# Exploring a nanobody against phosphonopyruvate decarboxylase

The target is phosphonopyruvate decarboxylase from Alcaligenaceae.

Target sequence: MASEVSDGTAGNWSQDVYNALKSQGVTVVAFVPDGGMKEIIDLCLADKDMKTIPLTNESEGPTLLAGCWLGGAKGCLIMQSTGVGNIINTASMSEVCQFPLLALVSWRSSWAEGNRWQVPMGQRCQDYFKMAGFHTMRVSDVQDAGPSVAAAAEQAFNTLNGVGVFFSQRVMGVKRFLR

Starting nanobody, numbered sequentially along its chain: QVQLVESGGGLVQAGGSLRLSCAVSGRTSSIDAMGWFRQAPGKEREFVAGIFWIIGYSYVADSAKGRFTISRDNAKNSVYLQMDSLKPEDTALYYCAAGTTAGLFNLQDRADYAYWGQGTQVTVSS

Structure prediction before any mutation:
Amino acid sequence: MASEVSDGTAGNWSQDVYNALKSQGVTVVAFVPDGGMKEIIDLCLADKDMKTIPLTNESEGPTLLAGCWLGGAKGCLIMQSTGVGNIINTASMSEVCQFPLLALVSWRSSWAEGNRWQVPMGQRCQDYFKMAGFHTMRVSDVQDAGPSVAAAAEQAFNTLNGVGVFFSQRVMGVKRFLR
Amino acid sequence: QVQLVESGGGLVQAGGSLRLSCAVSGRTSSIDAMGWFRQAPGKEREFVAGIFWIIGYSYVADSAKGRFTISRDNAKNSVYLQMDSLKPEDTALYYCAAGTTAGLFNLQDRADYAYWGQGTQVTVSS
């Protein structure tokens, strides 16, 4: 039986990220399930003032969050690095239409990756975001997670641009399968 | 249009386990999420656990985290609540609920659930 075993419980970086989203006024969180982001997703689900909703594919995120922004709500997309290729077309609309797009990305192939499917996009995902007009930030240490999300959110919502925050597996922990 | 029937409640000693079942019938294709709520005497109905139907992502309230597990069986149109390490404070009437909202859905918000079962009693003795 495969089970998720988290190595990254030292320090509460997920709480720090949630607090940053909350302090920046984020009330909509669109997510594709991800083991490294599970605690952040659960904290958002626990917040009755947030609408935390699943996506079947990351490509649904940019247009949903654009609609939320037009309706007066700040939103955030939680996704895997392999999903970056799925959203490039719709993500470029952030620049054209001047709506913010804040993305929190579980950055696969960043540290001790064991799944070769994750490697090609994991190694290139930030470059693709930059080509789509995004500013990108990397989080490689747990203490930087909250401040980076707060800074990313402030930039995205004030300059009406895309900002992607890429969380290294060093922060999220490496997924393991128990034998 | 959607009907929910709970079963599996009963009397159990503290530390014991129960498995609640919720049989779902009717227009099940419209379900976005299923939830379990409970109501102890003199208290308001509170969220226990929920599951987004299509993607299978589940969330368990802090009071039950690590002890309760929600799961689904789409072939049987059923949702289960496995309750382990039960405590006397888990004593309550447990309700299954189904959400079919067209808008943004909050898994914990009772108001977002349109359909409710009649409840099944769980009593945990010390």

All structures and binding effects here are computed predictions, and none comes from an experiment.

## 1. Y57V and D112N

Q: What happens when the nanobody takes Y57V in CDR2 and D112N in CDR3?

A: The pair is predicted to be strongly deleterious. In the parent, the best design so far, Tyr57 rests against target Phe31, Pro33, Ile41 and Leu45 and hydrogen-bonds to Asp42, while Asp112 forms a salt bridge with target Lys51. The candidate cannot be placed reliably on the target, and either the missing ring or the missing charge could be responsible.

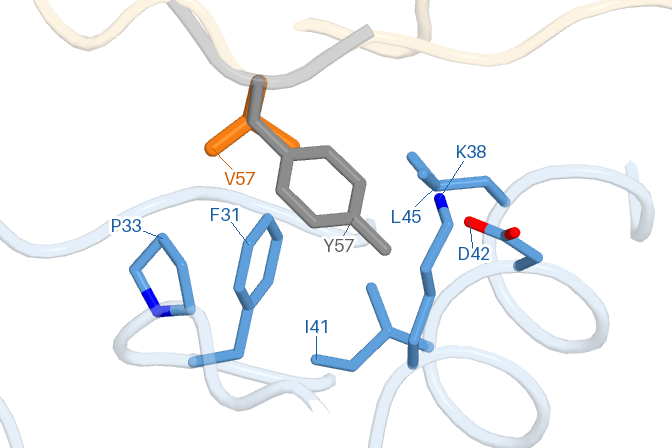
Y57V laid onto the parent's pose near target Phe31, Pro33, Ile41, Asp42 and Leu45, with the old side chain gray, the new one orange and target residues blue. Here and below, any dashes link polar atoms that lie close in one sampled model; some don't hold up in repeat predictions, and the text doesn't count them.

## 2. F52Y and I55F

Q: How do F52Y and I55F, both in CDR2, fare together?

A: They are expected to hurt badly. The parent's Phe52 sits against target Leu45 and Pro54, and its Ile55 against Pro33 and Pro54. No dependable binding mode emerges for the candidate. An added hydroxyl or a bulkier side chain may fit poorly on this nonpolar surface, though neither mutation is isolated.

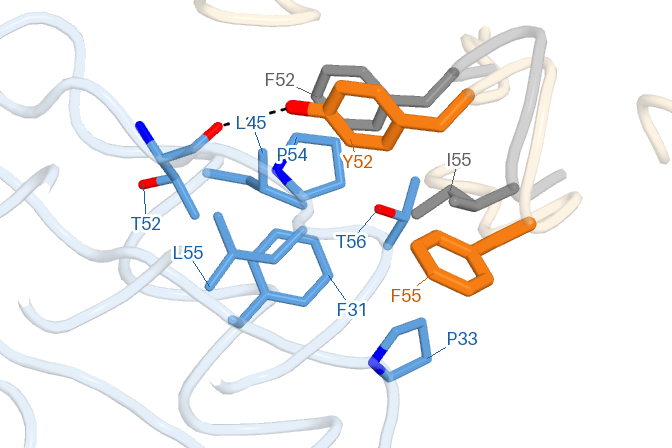
F52Y and I55F near target Pro33, Leu45 and Pro54.

## 3. Y57V

Q: What does Y57V do alone?

A: It is predicted to be severely deleterious, even with the nanobody's Asp112 intact. The modelled complex becomes uncertain, plausibly because valine can neither span the hydrophobic patch around target Phe31 and Ile41 nor offer a hydroxyl to Asp42.

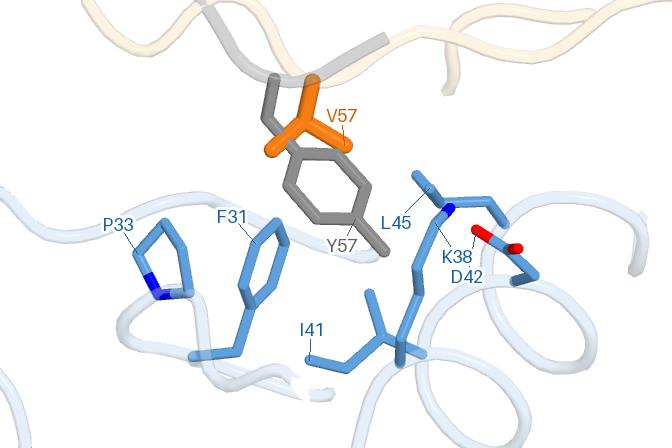
Y57V beside target Phe31, Pro33, Ile41, Asp42 and Leu45.

## 4. S58T

Q: What comes of adding a methyl group in CDR2 with S58T?

A: The prediction is neutral, and the parent stays. Nanobody Ser58 has no consistent contact with the target, and threonine only grazes target Lys38, so there seems little to gain or lose.

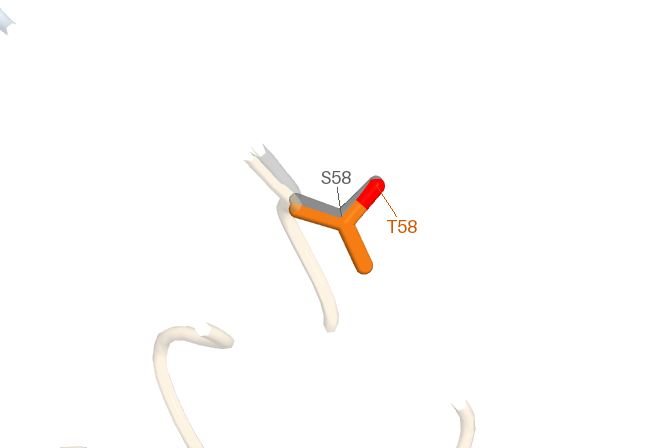
S58T, with no target residue near enough to draw.

## 5. I55V and S58R

Q: How does CDR2 respond to I55V combined with S58R?

A: The combination is predicted to be beneficial, and this candidate becomes the parent. Nanobody Val55 meets target Pro33 and Pro54 just as isoleucine does, while Arg58, like serine, finds no lasting partner. These contacts do not explain the gain, and neither mutation can be credited alone.

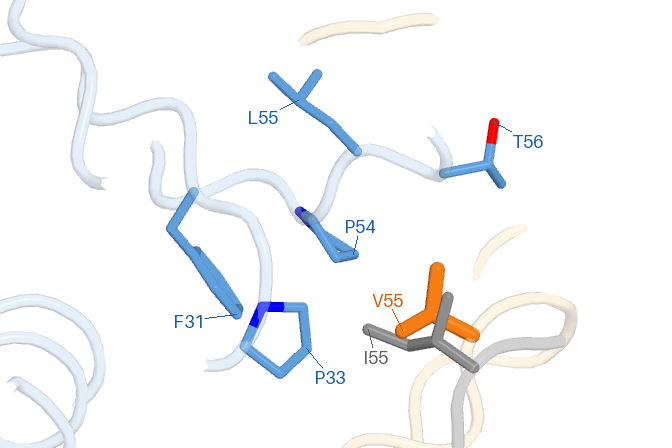
I55V near target Pro33, Pro54 and Thr56.

## 6. F52N

Q: What if F52N puts a small amide in place of a CDR2 ring?

A: This is expected to hurt greatly. Nanobody Phe52 covers target Leu45 and Pro54, whereas the asparagine candidate has no trustworthy placement. A short polar side chain probably makes a poor partner for those nonpolar residues.

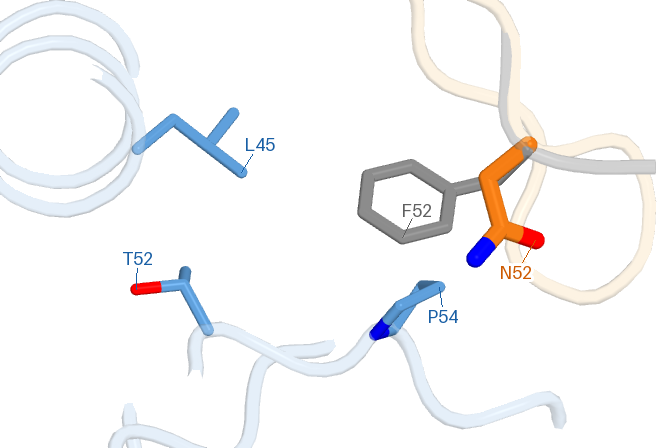
F52N laid onto the parent's pose, with target Leu45, Thr52 and Pro54.

## 7. I54G and Y57V

Q: Where does pairing I54G with Y57V in CDR2 lead?

A: A strongly deleterious effect is predicted. The parent's Ile54 only brushes target Thr56, while Tyr57 lies across the hydrophobic patch, and the candidate's position is unresolved. Y57V is damaging alone in candidate 3, so this says little about glycine at 54.

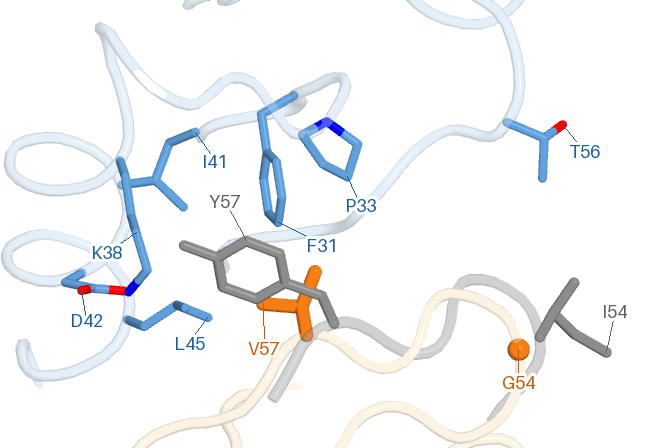
I54G and Y57V with target Phe31, Ile41, Asp42, Leu45 and Thr56.

## 8. Y59R

Q: What is the effect of Y59R in CDR2?

A: The mutation is expected to hurt severely. Nanobody Tyr59 lies along a target helix at Asp42, Leu45 and Ala46. Arginine might look like a partner for that aspartate, but no convincing complex results, suggesting that the broad aromatic face matters more than a complementary charge.

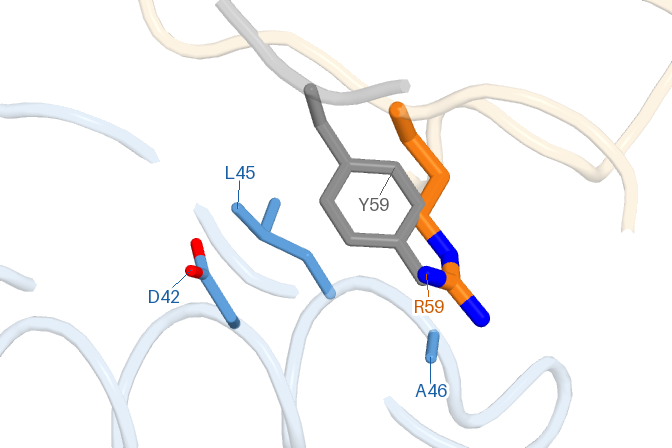
Y59R beside target Asp42, Leu45 and Ala46.

## 9. Y57M

Q: How does Y57M, a flexible hydrophobic substitution, compare with the parent?

A: It is predicted to be highly deleterious. With methionine replacing the tyrosine that meets target Phe31, Ile41 and Asp42, the binding mode is uncertain. As valine also fares badly, hydrophobicity alone appears insufficient: the ring, the hydroxyl or both may be needed.

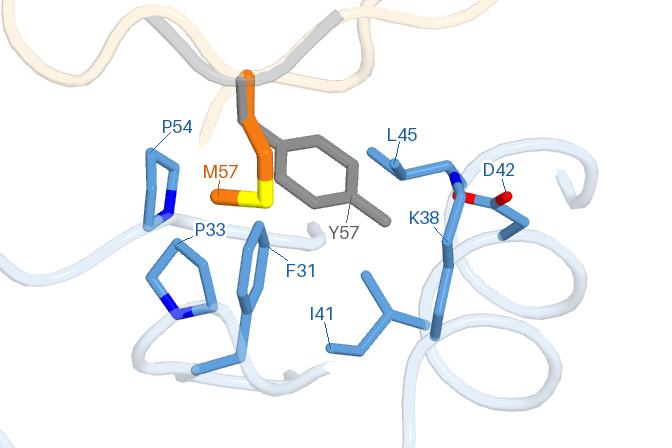
Y57M laid onto the parent's pose near target Phe31, Pro33, Ile41, Asp42 and Leu45.

## 10. D112Y

Q: What follows when D112Y removes a negative charge from CDR3?

A: The change is predicted to be neutral and is not kept. The salt bridge to target Lys51 disappears, and Tyr112 makes no regular contact. Nanobody Val55 gains target Thr56, while Leu104 loses target Val28 and Asn106 stops packing against target Lys48. The salt bridge seems dispensable, perhaps because water competes for such charges.

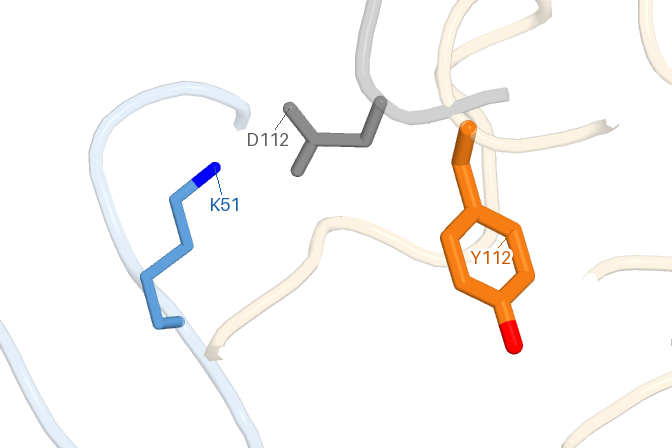
D112Y next to target Lys51.

## 11. F52M and Y57L

Q: What do F52M and Y57L do together in CDR2?

A: They are expected to hurt substantially. The parent's rings both touch target Leu45 and its surroundings, and their aliphatic replacements yield no reliable arrangement. This fits a preference for aromatic shapes, although the mutations' separate effects are unknown.

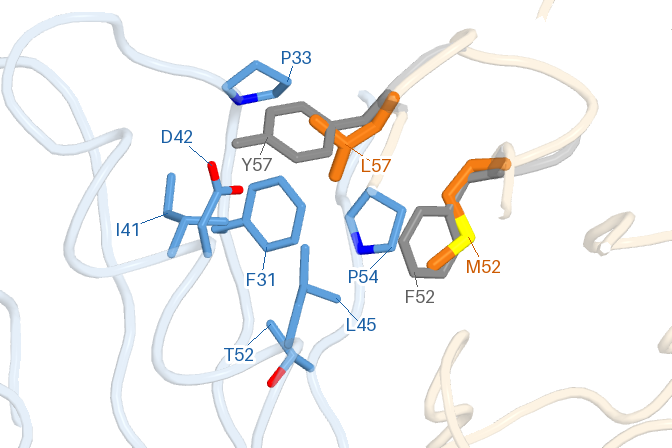
F52M and Y57L laid onto the parent's pose, with target Phe31, Ile41, Leu45 and Pro54.

## 12. L104Q

Q: How does the polar substitution L104Q play out in CDR3?

A: It is predicted to be deleterious. The parent's Leu104 contacts target Val28 and Lys51, while glutamine contacts Lys51 and Ile53. Nanobody Val55 gains target Thr56 and Tyr57 hydrogen-bonds to target Lys38, but Asn106 loses its packing against target Lys48. Leucine probably suits these largely nonpolar strand contacts better than an amide does.

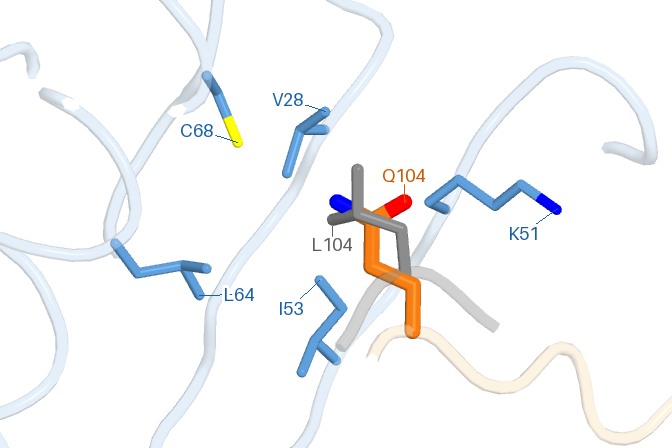
L104Q among target Val28, Lys51, Ile53, Leu64 and Cys68.

## 13. F105V

Q: What about F105V, at the next CDR3 position?

A: This one is expected to hurt. Nanobody Phe105 skims target Lys51, Thr52 and Ile53, and valine maintains none of these contacts. Neighbouring Leu104 gains a backbone hydrogen bond to target Lys51 but loses Val28, so the ring may help position the loop.

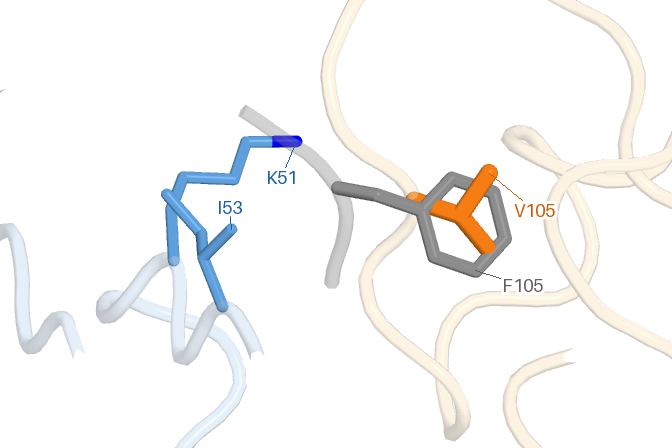
F105V near target Lys51 and Ile53.

## 14. Q108S

Q: What results from shortening a CDR3 side chain with Q108S?

A: The mutation is expected to help and is carried forward. Nanobody Gln108 leans on target Ala46 and hydrogen-bonds to its backbone, whereas serine bonds to the backbone of Leu45. Nanobody Asn106 also stops packing against target Lys48. The smaller residue may fit more easily at the end of this helix.

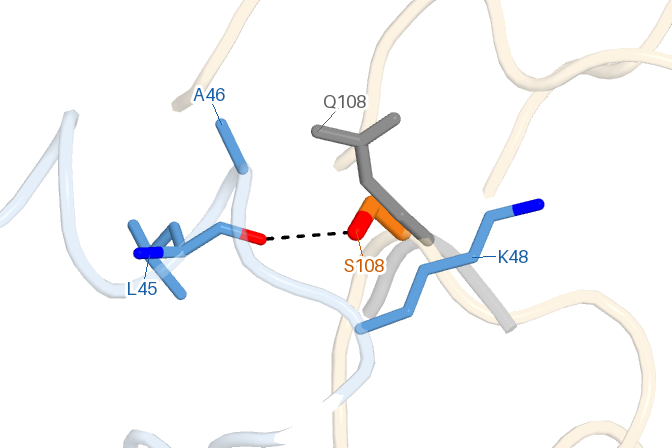
Q108S beside target Leu45, Ala46 and Lys48.

## 15. L107A

Q: How does trimming CDR3 with L107A turn out?

A: The predicted effect is deleterious. Leucine and alanine both touch target Leu45 only lightly. The candidate even adds a backbone hydrogen bond between its Arg58 and target Lys38, and restores Asn106 packing against target Lys48. The contacts leave this loss unexplained.

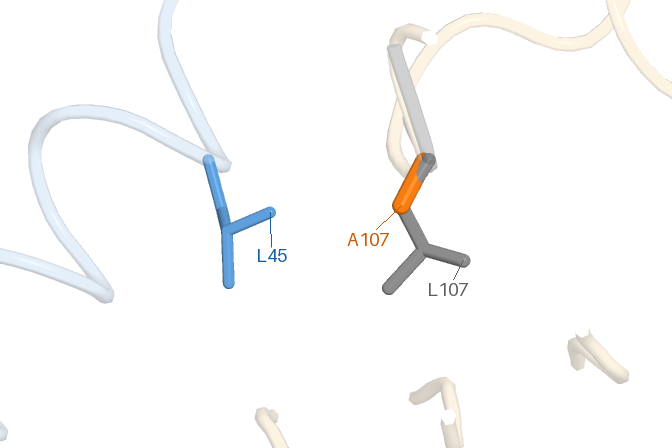
L107A next to target Leu45.

## 16. S108I

Q: What changes when S108I makes this CDR3 position hydrophobic?

A: Isoleucine is predicted to be beneficial, giving a new parent. It trades serine's hydrogen bond to the target Leu45 backbone for packing against Ala46 and Lys48, while nanobody Asn106 loses a bond to the target Asp47 backbone. Contact with alanine's methyl group and lysine's hydrocarbon stem may outweigh those losses.

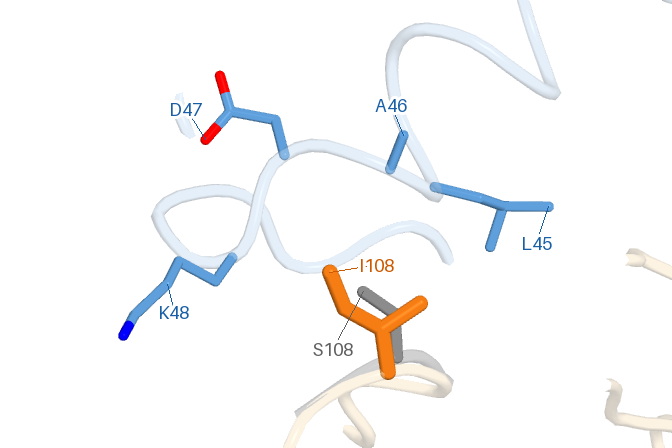
S108I with target Leu45, Ala46, Asp47 and Lys48.

## 17. D32Q

Q: What does D32Q do in CDR1?

A: It is predicted to be neutral, so the parent stands. Nanobody Asp32 has no persistent target contact. Glutamine just reaches target Ile53, which nanobody Leu104 ceases to pack against, and these shifts may offset each other.

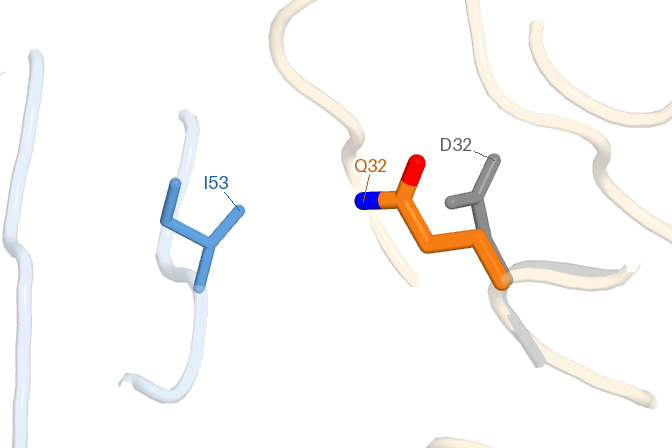
D32Q near target Ile53.

## The resulting design

Candidate 16 is the best overall. It carries I55V, S58R and Q108I, the last reached through serine. Together these are expected to help greatly relative to the starting nanobody, and the interface is modelled with confidence.

Final sequence: QVQLVESGGGLVQAGGSLRLSCAVSGRTSSIDAMGWFRQAPGKEREFVAGIFWIVGYRYVADSAKGRFTISRDNAKNSVYLQMDSLKPEDTALYYCAAGTTAGLFNLIDRADYAYWGQGTQVTVSS

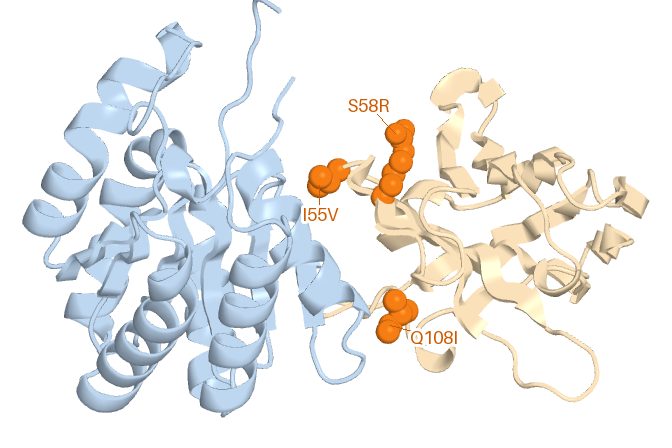
The final complex, with the target pale blue, the nanobody pale orange and the side chains changed by I55V, S58R and Q108I as orange spheres.

## What this target wants from a binder

The predictions favor an aromatic core in CDR2: Phe52 against target Leu45 and Pro54, Tyr57 across the target's hydrophobic patch with a hydrogen bond to Asp42, and Tyr59 along the target helix. Beside them, a compact branched residue at 55 suits target Pro33 and Pro54, with valine favored in combination with Arg58.

In CDR3, they favor Leu104 against target Val28, Lys51 and Ile53, along with bulky hydrophobic Phe105 and Leu107, the latter resting on target Leu45 in the final model. At 108, isoleucine is preferred to serine, and serine to glutamine. Nanobody Asn106 hydrogen-bonds to the backbone of target Lys48 and Met50, though no mutation tests it.

The substitutions tried at nanobody positions 32, 58 and 112 appear tolerated. The predictions argue against replacing the CDR2 aromatics at 52, 57 and 59, making 104 polar, or shrinking 105 or 107, however light their contacts look.